User: The target is a Staphylococcus ABC transporter ATP-binding protein: MQQNPLYNDLTGRENLTFFARIYMRDKEDIKKRVNLCSSMVQLDNDLDKKVEMYSGGMKRRLSLAISFLQNPNILILDEPTVGIDPKLRQTIWKDLTKAKAEDKCIIVTTHVLDEATRCDKLVLMNQGKILATGTPDEVKKQYHTDTIEGVFLNMEG
The starting 63-residue minibinder is: MKKEEISKKELIKLIQKKAKELGEEYSKLINSEEEGAVLLLEGKGKNKKSFDEIFKMMEDLFN
Where do they meet?

Reply: Binder strand 2 forms backbone hydrogen bonds with target strands on either side, while its Leu39 and Leu41 lie against target Trp93 and Cys119. Both binder helices also touch the target's strands. All structures and binding changes here are computed predictions, not laboratory measurements.

User: With the start as the reference, what does the binder variant p.Lys2Arg+p.Leu40Lys do?

Reply: Predicted affinity decreases. Loop residue Lys2 has no stable contact, whereas Leu40 in strand 2 rests against target Lys121. Lysine there may be repelled, but the variant cannot be placed reliably and neither mutation is isolated.

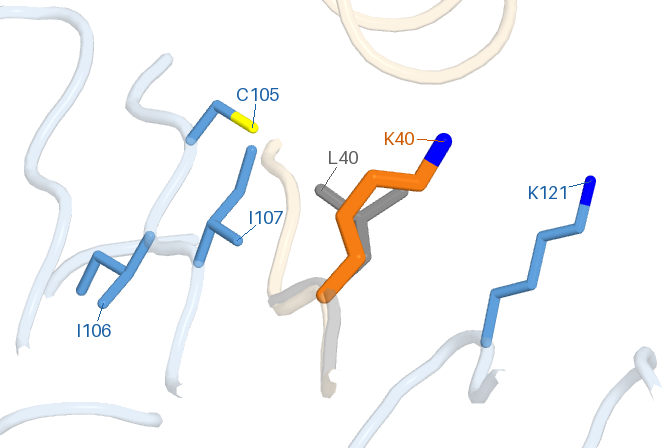
Binder p.Leu40Lys near target Ile107 and Lys121, with the old side chain gray, the new one orange and target residues blue. In every panel, a dashed line is a polar contact in that particular model; the discussion ignores those that don't recur across predictions.

User: What about p.Glu35Asn+p.Ala37Val?

Reply: The pair is predicted to be tolerated, leaving the reference unchanged. Loop residue 35 trades target His111 and Phe152 for Asn126. In strand 2, Val37 keeps the backbone bond to target Thr110 and reaches Leu124 and Phe152. The binder also shifts, losing helix 1 contacts with target Ile74 and gaining salt bridges from its Lys8, so gains may offset losses.

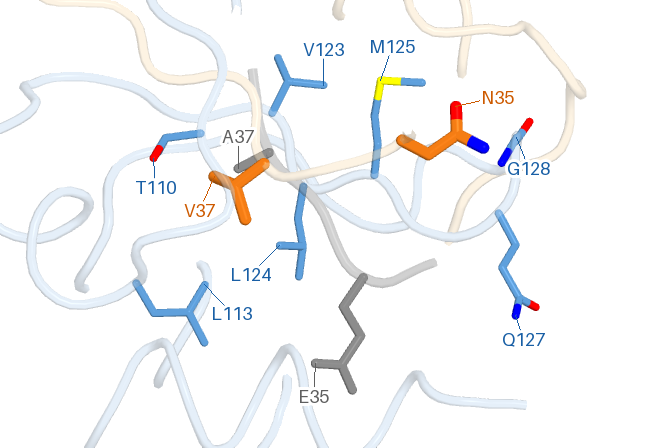
Binder p.Glu35Asn+p.Ala37Val with target Thr110, Leu124 and Met125.

User: And p.Glu24Met+p.Glu35Gln?

Reply: This variant is less likely to bind, by the model. Both loop positions lose a negative charge. In the reference, Glu24 only grazes target Met1, while Glu35 touches His111 and Phe152. No dependable arrangement emerges to show which mutation matters.

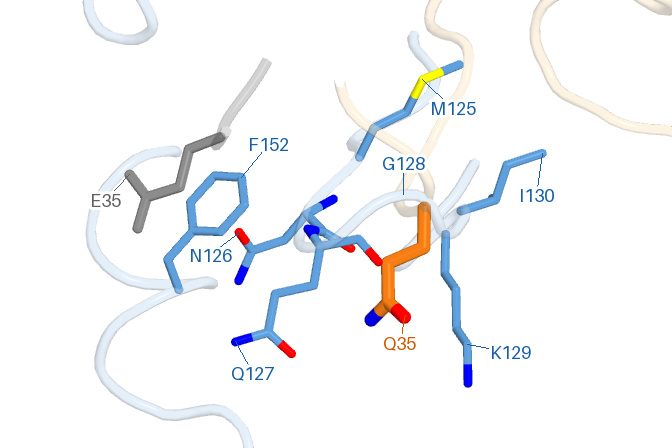
Binder p.Glu35Gln, overlaid on the reference pose, near target Asn126 and Phe152.

User: What does p.Glu35Asp do alone?

Reply: It is predicted to be damaging. Aspartate keeps the charge on a shorter side chain, suggesting that charge alone is insufficient beside target Phe152. Its own contacts are uncertain.

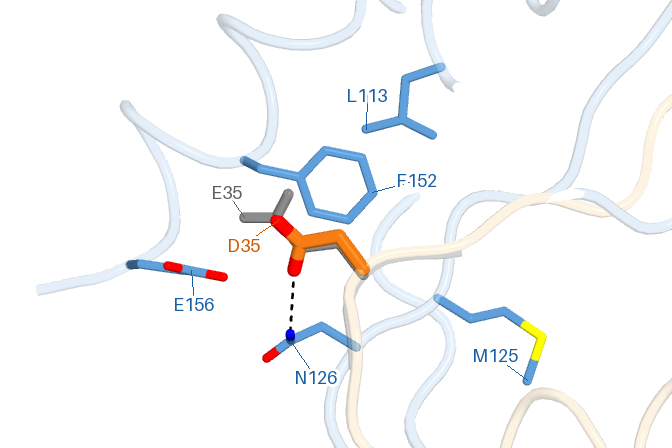
Binder p.Glu35Asp near target Leu113, Phe152 and Glu156.

User: How does p.Asp52Trp fare?

Reply: Predicted affinity drops. Asp52 in helix 2 forms a salt bridge with target Lys121, which bulky, neutral tryptophan cannot make. That is a plausible cause, though the new complex is too uncertain to inspect.

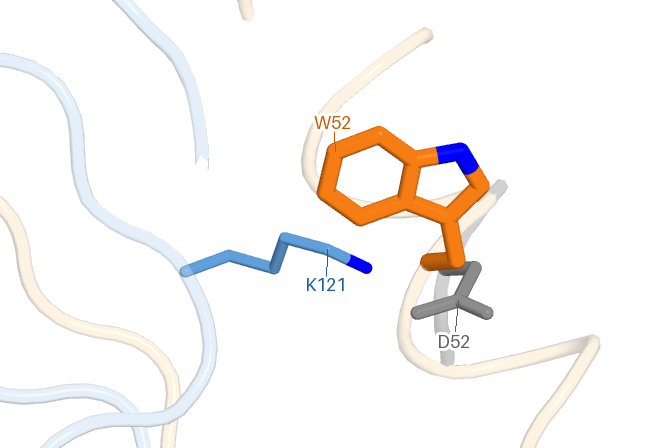
Binder p.Asp52Trp beside target Lys121.

User: What happens with p.Ile6Ser+p.Phe51Ile?

Reply: The model makes binding less likely and gives no trustworthy placement. Loop residue Ile6 normally touches target Asn73, and Phe51 in helix 2 covers target Ile74 and Asp103 through Cys105. Both replacements are smaller, so either could cost packing.

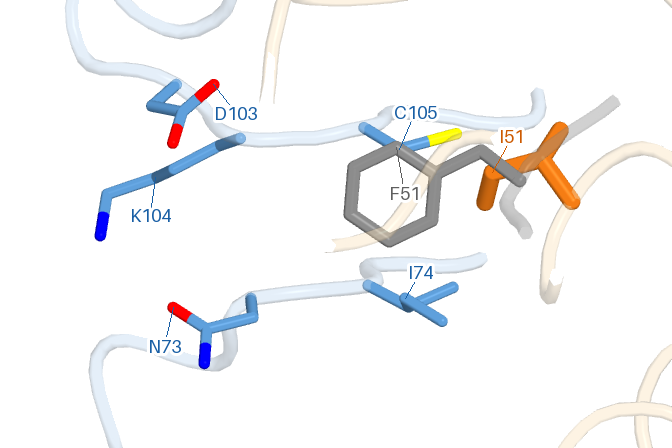
Binder p.Phe51Ile with target Ile74, Asp103 and Cys105.

User: And p.Glu25Asn+p.Glu33Ser?

Reply: Predicted affinity is about the same, so the reference stays. Asn25 removes a negative charge near target Asp78, but Ser33 loses the backbone bond to target Gln127. The binder shifts, and both loop residues end up only skimming the target.

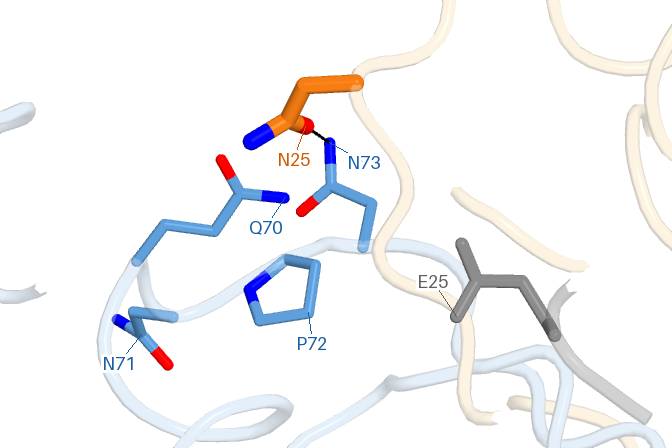
Binder p.Glu25Asn near target Gln70 through Asn73, with the old binder overlaid on the new pose.

User: What about p.Glu35Met?

Reply: Modelled affinity decreases. Methionine might seem suited to target Phe152, which Glu35 touches, but no reliable structure supports that pairing or explains the decline.

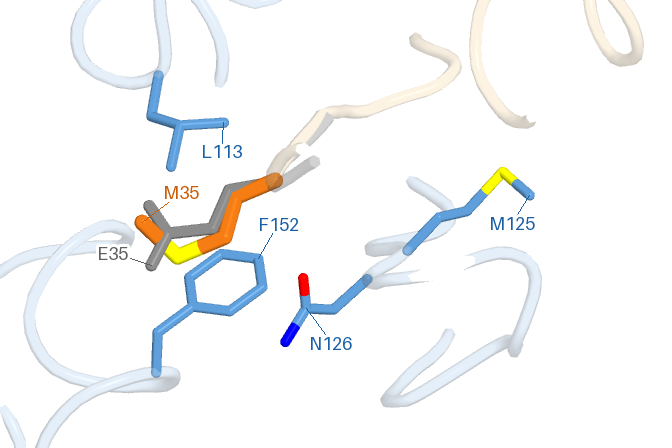
Binder p.Glu35Met near target Leu113, Met125 and Phe152.

User: And p.Glu35Tyr?

Reply: It is predicted to be severely damaging. A rigid ring may fit poorly where the glutamate meets target His111 and Phe152, although the variant's contacts are unresolved.

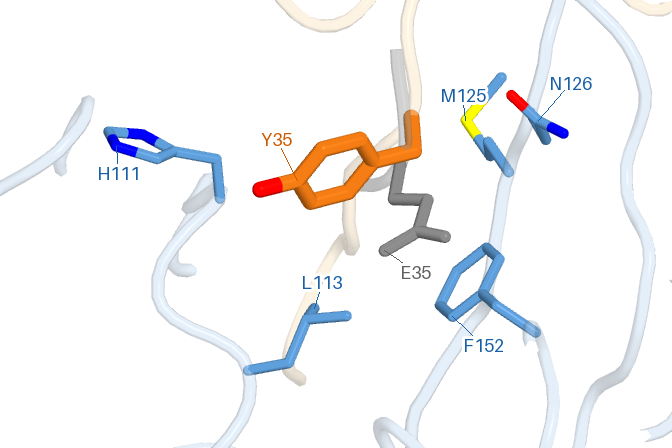
Binder p.Glu35Tyr near target His111, Leu113 and Phe152.

User: What does p.Ala37Gln do?

Reply: Predicted affinity increases, and this becomes the reference. Gln37 retains strand 2's backbone bond to target Thr110, extends to Leu113, Leu124 and Phe152, and hydrogen bonds to the Met125 backbone. Its length and amide tip seem to suit a nonpolar patch with an available backbone partner.

The binder shifts too: Leu14 and Lys18 leave target Ile74, Ile6 bonds to target Gly128, and Lys8 pairs with target Asp78. Similar shifts accompany the earlier neutral variants, so glutamine's own contacts probably make the difference.

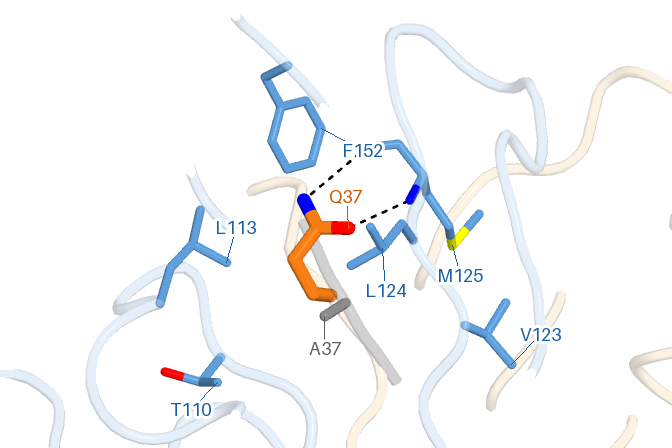
Binder p.Ala37Gln with target Thr110, Leu113, Leu124, Met125 and Phe152.

User: On that reference, how does p.Leu29Met fare?

Reply: It is predicted to be neutral and is not kept. Both strand 1 residues make backbone bonds to target Ile76 and Asp78 and touch Ser63 and Leu64. Methionine exchanges target Gln3 for Arg60, Leu77 and Pro80, apparently an equivalent fit.

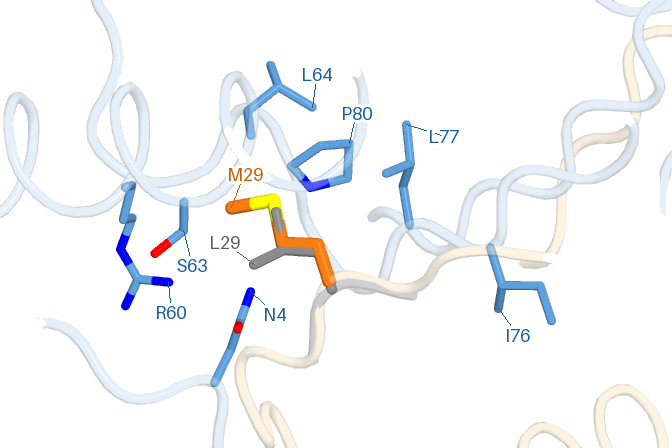
Binder p.Leu29Met among target Arg60, Leu64, Leu77 and Pro80.

User: What about p.Lys8Thr?

Reply: Predicted affinity hardly moves, and Lys8 stays. Threonine in helix 1 still touches target Thr109 but gives up the salt bridge to Asp78, suggesting that this bridge is dispensable.

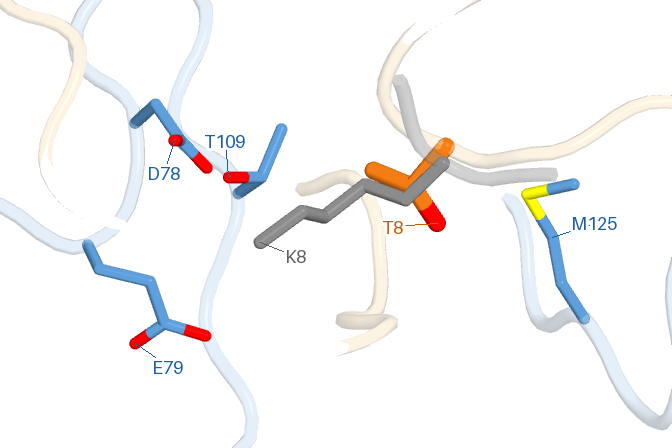
Binder p.Lys8Thr beside target Asp78 and Thr109.

User: And p.Phe62Tyr?

Reply: Binding is about as likely, by the model, so Phe62 remains. Either ring in helix 2 lies along target Ile130 through Thr133. Tyrosine adds hydrogen bonds to target Gln142 and the Leu131 backbone, which may merely replace bonds to water.

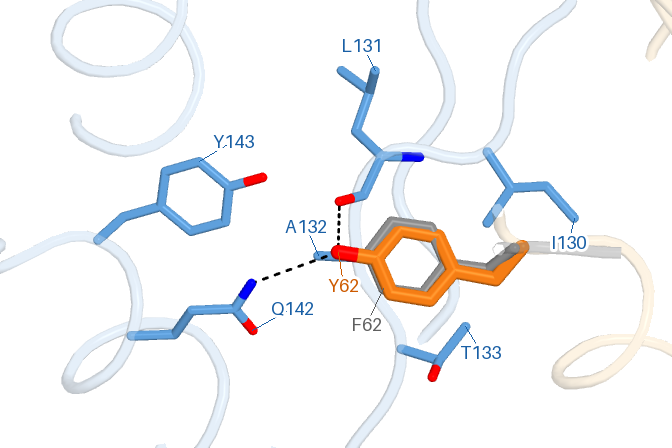
Binder p.Phe62Tyr with target Ile130, Leu131, Thr133 and Gln142.

User: What happens with p.Lys28Ser+p.Asn47Met?

Reply: The pair is predicted to be advantageous and joins the reference. Position 28 in strand 1 makes little contact either way. In helix 2, Asn47 touches target Asn73 and bonds to the Asp103 backbone. Met47 lies against both, adds target Ile74, and bonds to Asp103 through its own backbone. Binder Glu25 also gains a backbone bond to target Asn73. The added nonpolar contact may help, but neither mutation is tested alone.

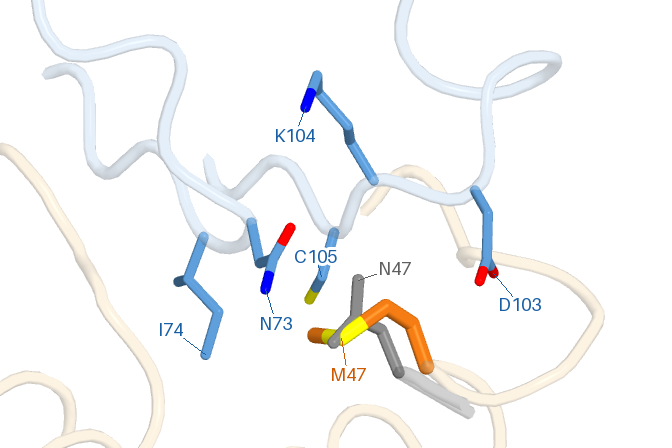
Binder p.Asn47Met with target Asn73, Ile74 and Asp103.

User: How about p.Ser27Met+p.Leu41Phe?

Reply: Predicted affinity is essentially unchanged, and neither carries forward. Met27 in strand 1 loses serine's hydrogen bond to target Ser67 but reaches Met1, Gln70 and Leu75. Phe41 in strand 2 trades target Leu96 and Lys100 for Trp93, Thr97, Val108 and Arg118. Both keep their backbone pairing, perhaps explaining the tolerance.

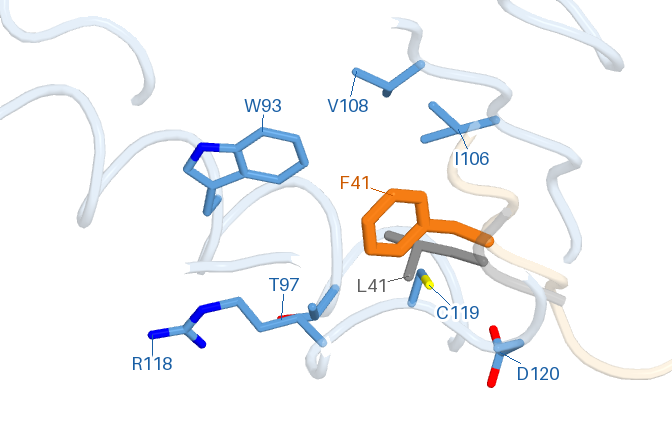
Binder p.Leu41Phe among target Trp93, Thr97, Val108 and Arg118.

User: And p.Ser27His+p.Gly43Pro?

Reply: This variant is more likely to bind, by the model, and becomes the reference. His27 keeps the strand pairing with target Ile74 and Ile76, hydrogen bonds to Asn4, Ser67 and Gln70, and rests against Pro72 and Leu75. A polar ring plausibly suits this mixed surface. In the loop, Pro43 loses glycine's backbone bond to target Lys104 but nestles against Asp103 through Cys105, while binder Glu42 gains a salt bridge to target Lys121. Either mutation, or both, could be responsible.

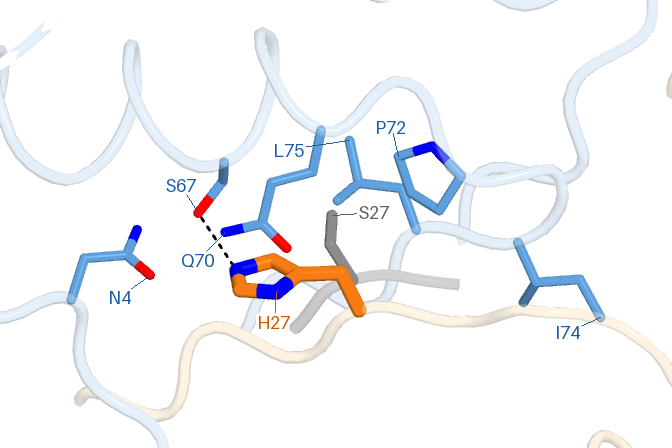
Binder p.Ser27His with target Asn4, Ser67, Gln70 and Pro72.

User: What does p.Glu5Gln do?

Reply: It is predicted to be tolerated, without displacing the reference. Loop residue Glu5 touches target Gly128, and glutamine only brushes that area, so neither the charge nor the contact seems important.

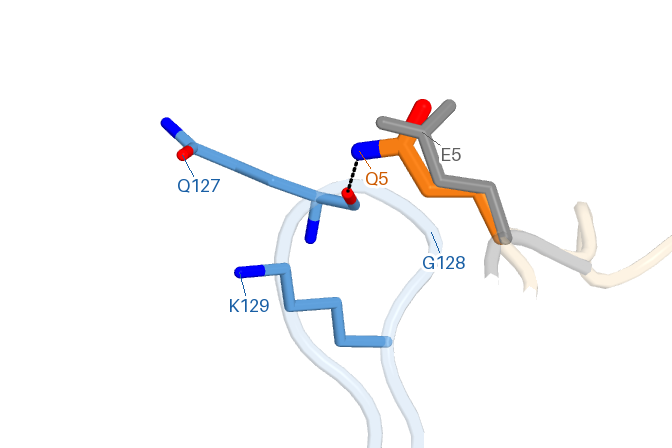
Binder p.Glu5Gln near target Gln127, Gly128 and Lys129.

User: Which design ranks highest overall?

Reply: It carries p.Ser27His+p.Lys28Ser+p.Ala37Gln+p.Gly43Pro+p.Asn47Met, with a confidently modelled interface and far higher predicted affinity than the start: MKKEEISKKELIKLIQKKAKELGEEYHSLINSEEEGQVLLLEPKGKMKKSFDEIFKMMEDLFN

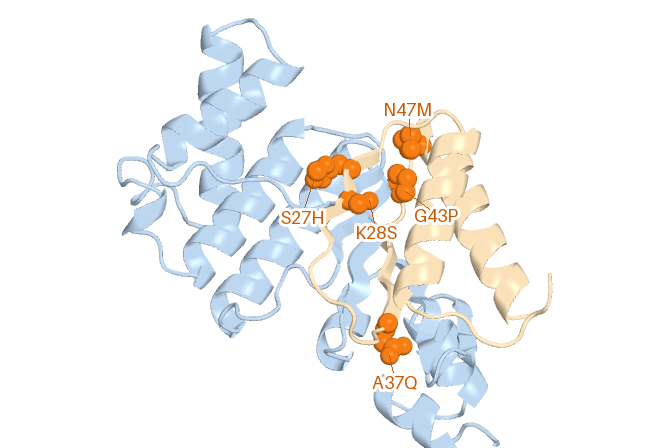
The whole complex, with the target pale blue, the binder pale orange and side chains differing from the start as orange spheres.

User: What does this target want from a binder?

Reply: The predictions favor two binder strands paired with the target's backbone: positions 27 and 29 along target Ile74 to Asp78, and 37 to 41 between target Ile106 to Thr110 and Asp120 to Val123. On the binder, they favor glutamine at 37 for both packing and hydrogen bonding, with hydrophobic side chains at 29 and 39 to 41 and aromatic ones at 51, 55 and 62. His27 with Pro43, and Ser28 with Met47, are supported as pairs.

Judging from the starting pose, they disfavor tryptophan in place of Asp52 and aspartate, methionine or especially tyrosine in place of Glu35. Lys40, Ile51 and Gln35 are suspect, though each appears only alongside another mutation. Extra contacts alone, as with Met29 or Tyr62, need not raise predicted affinity.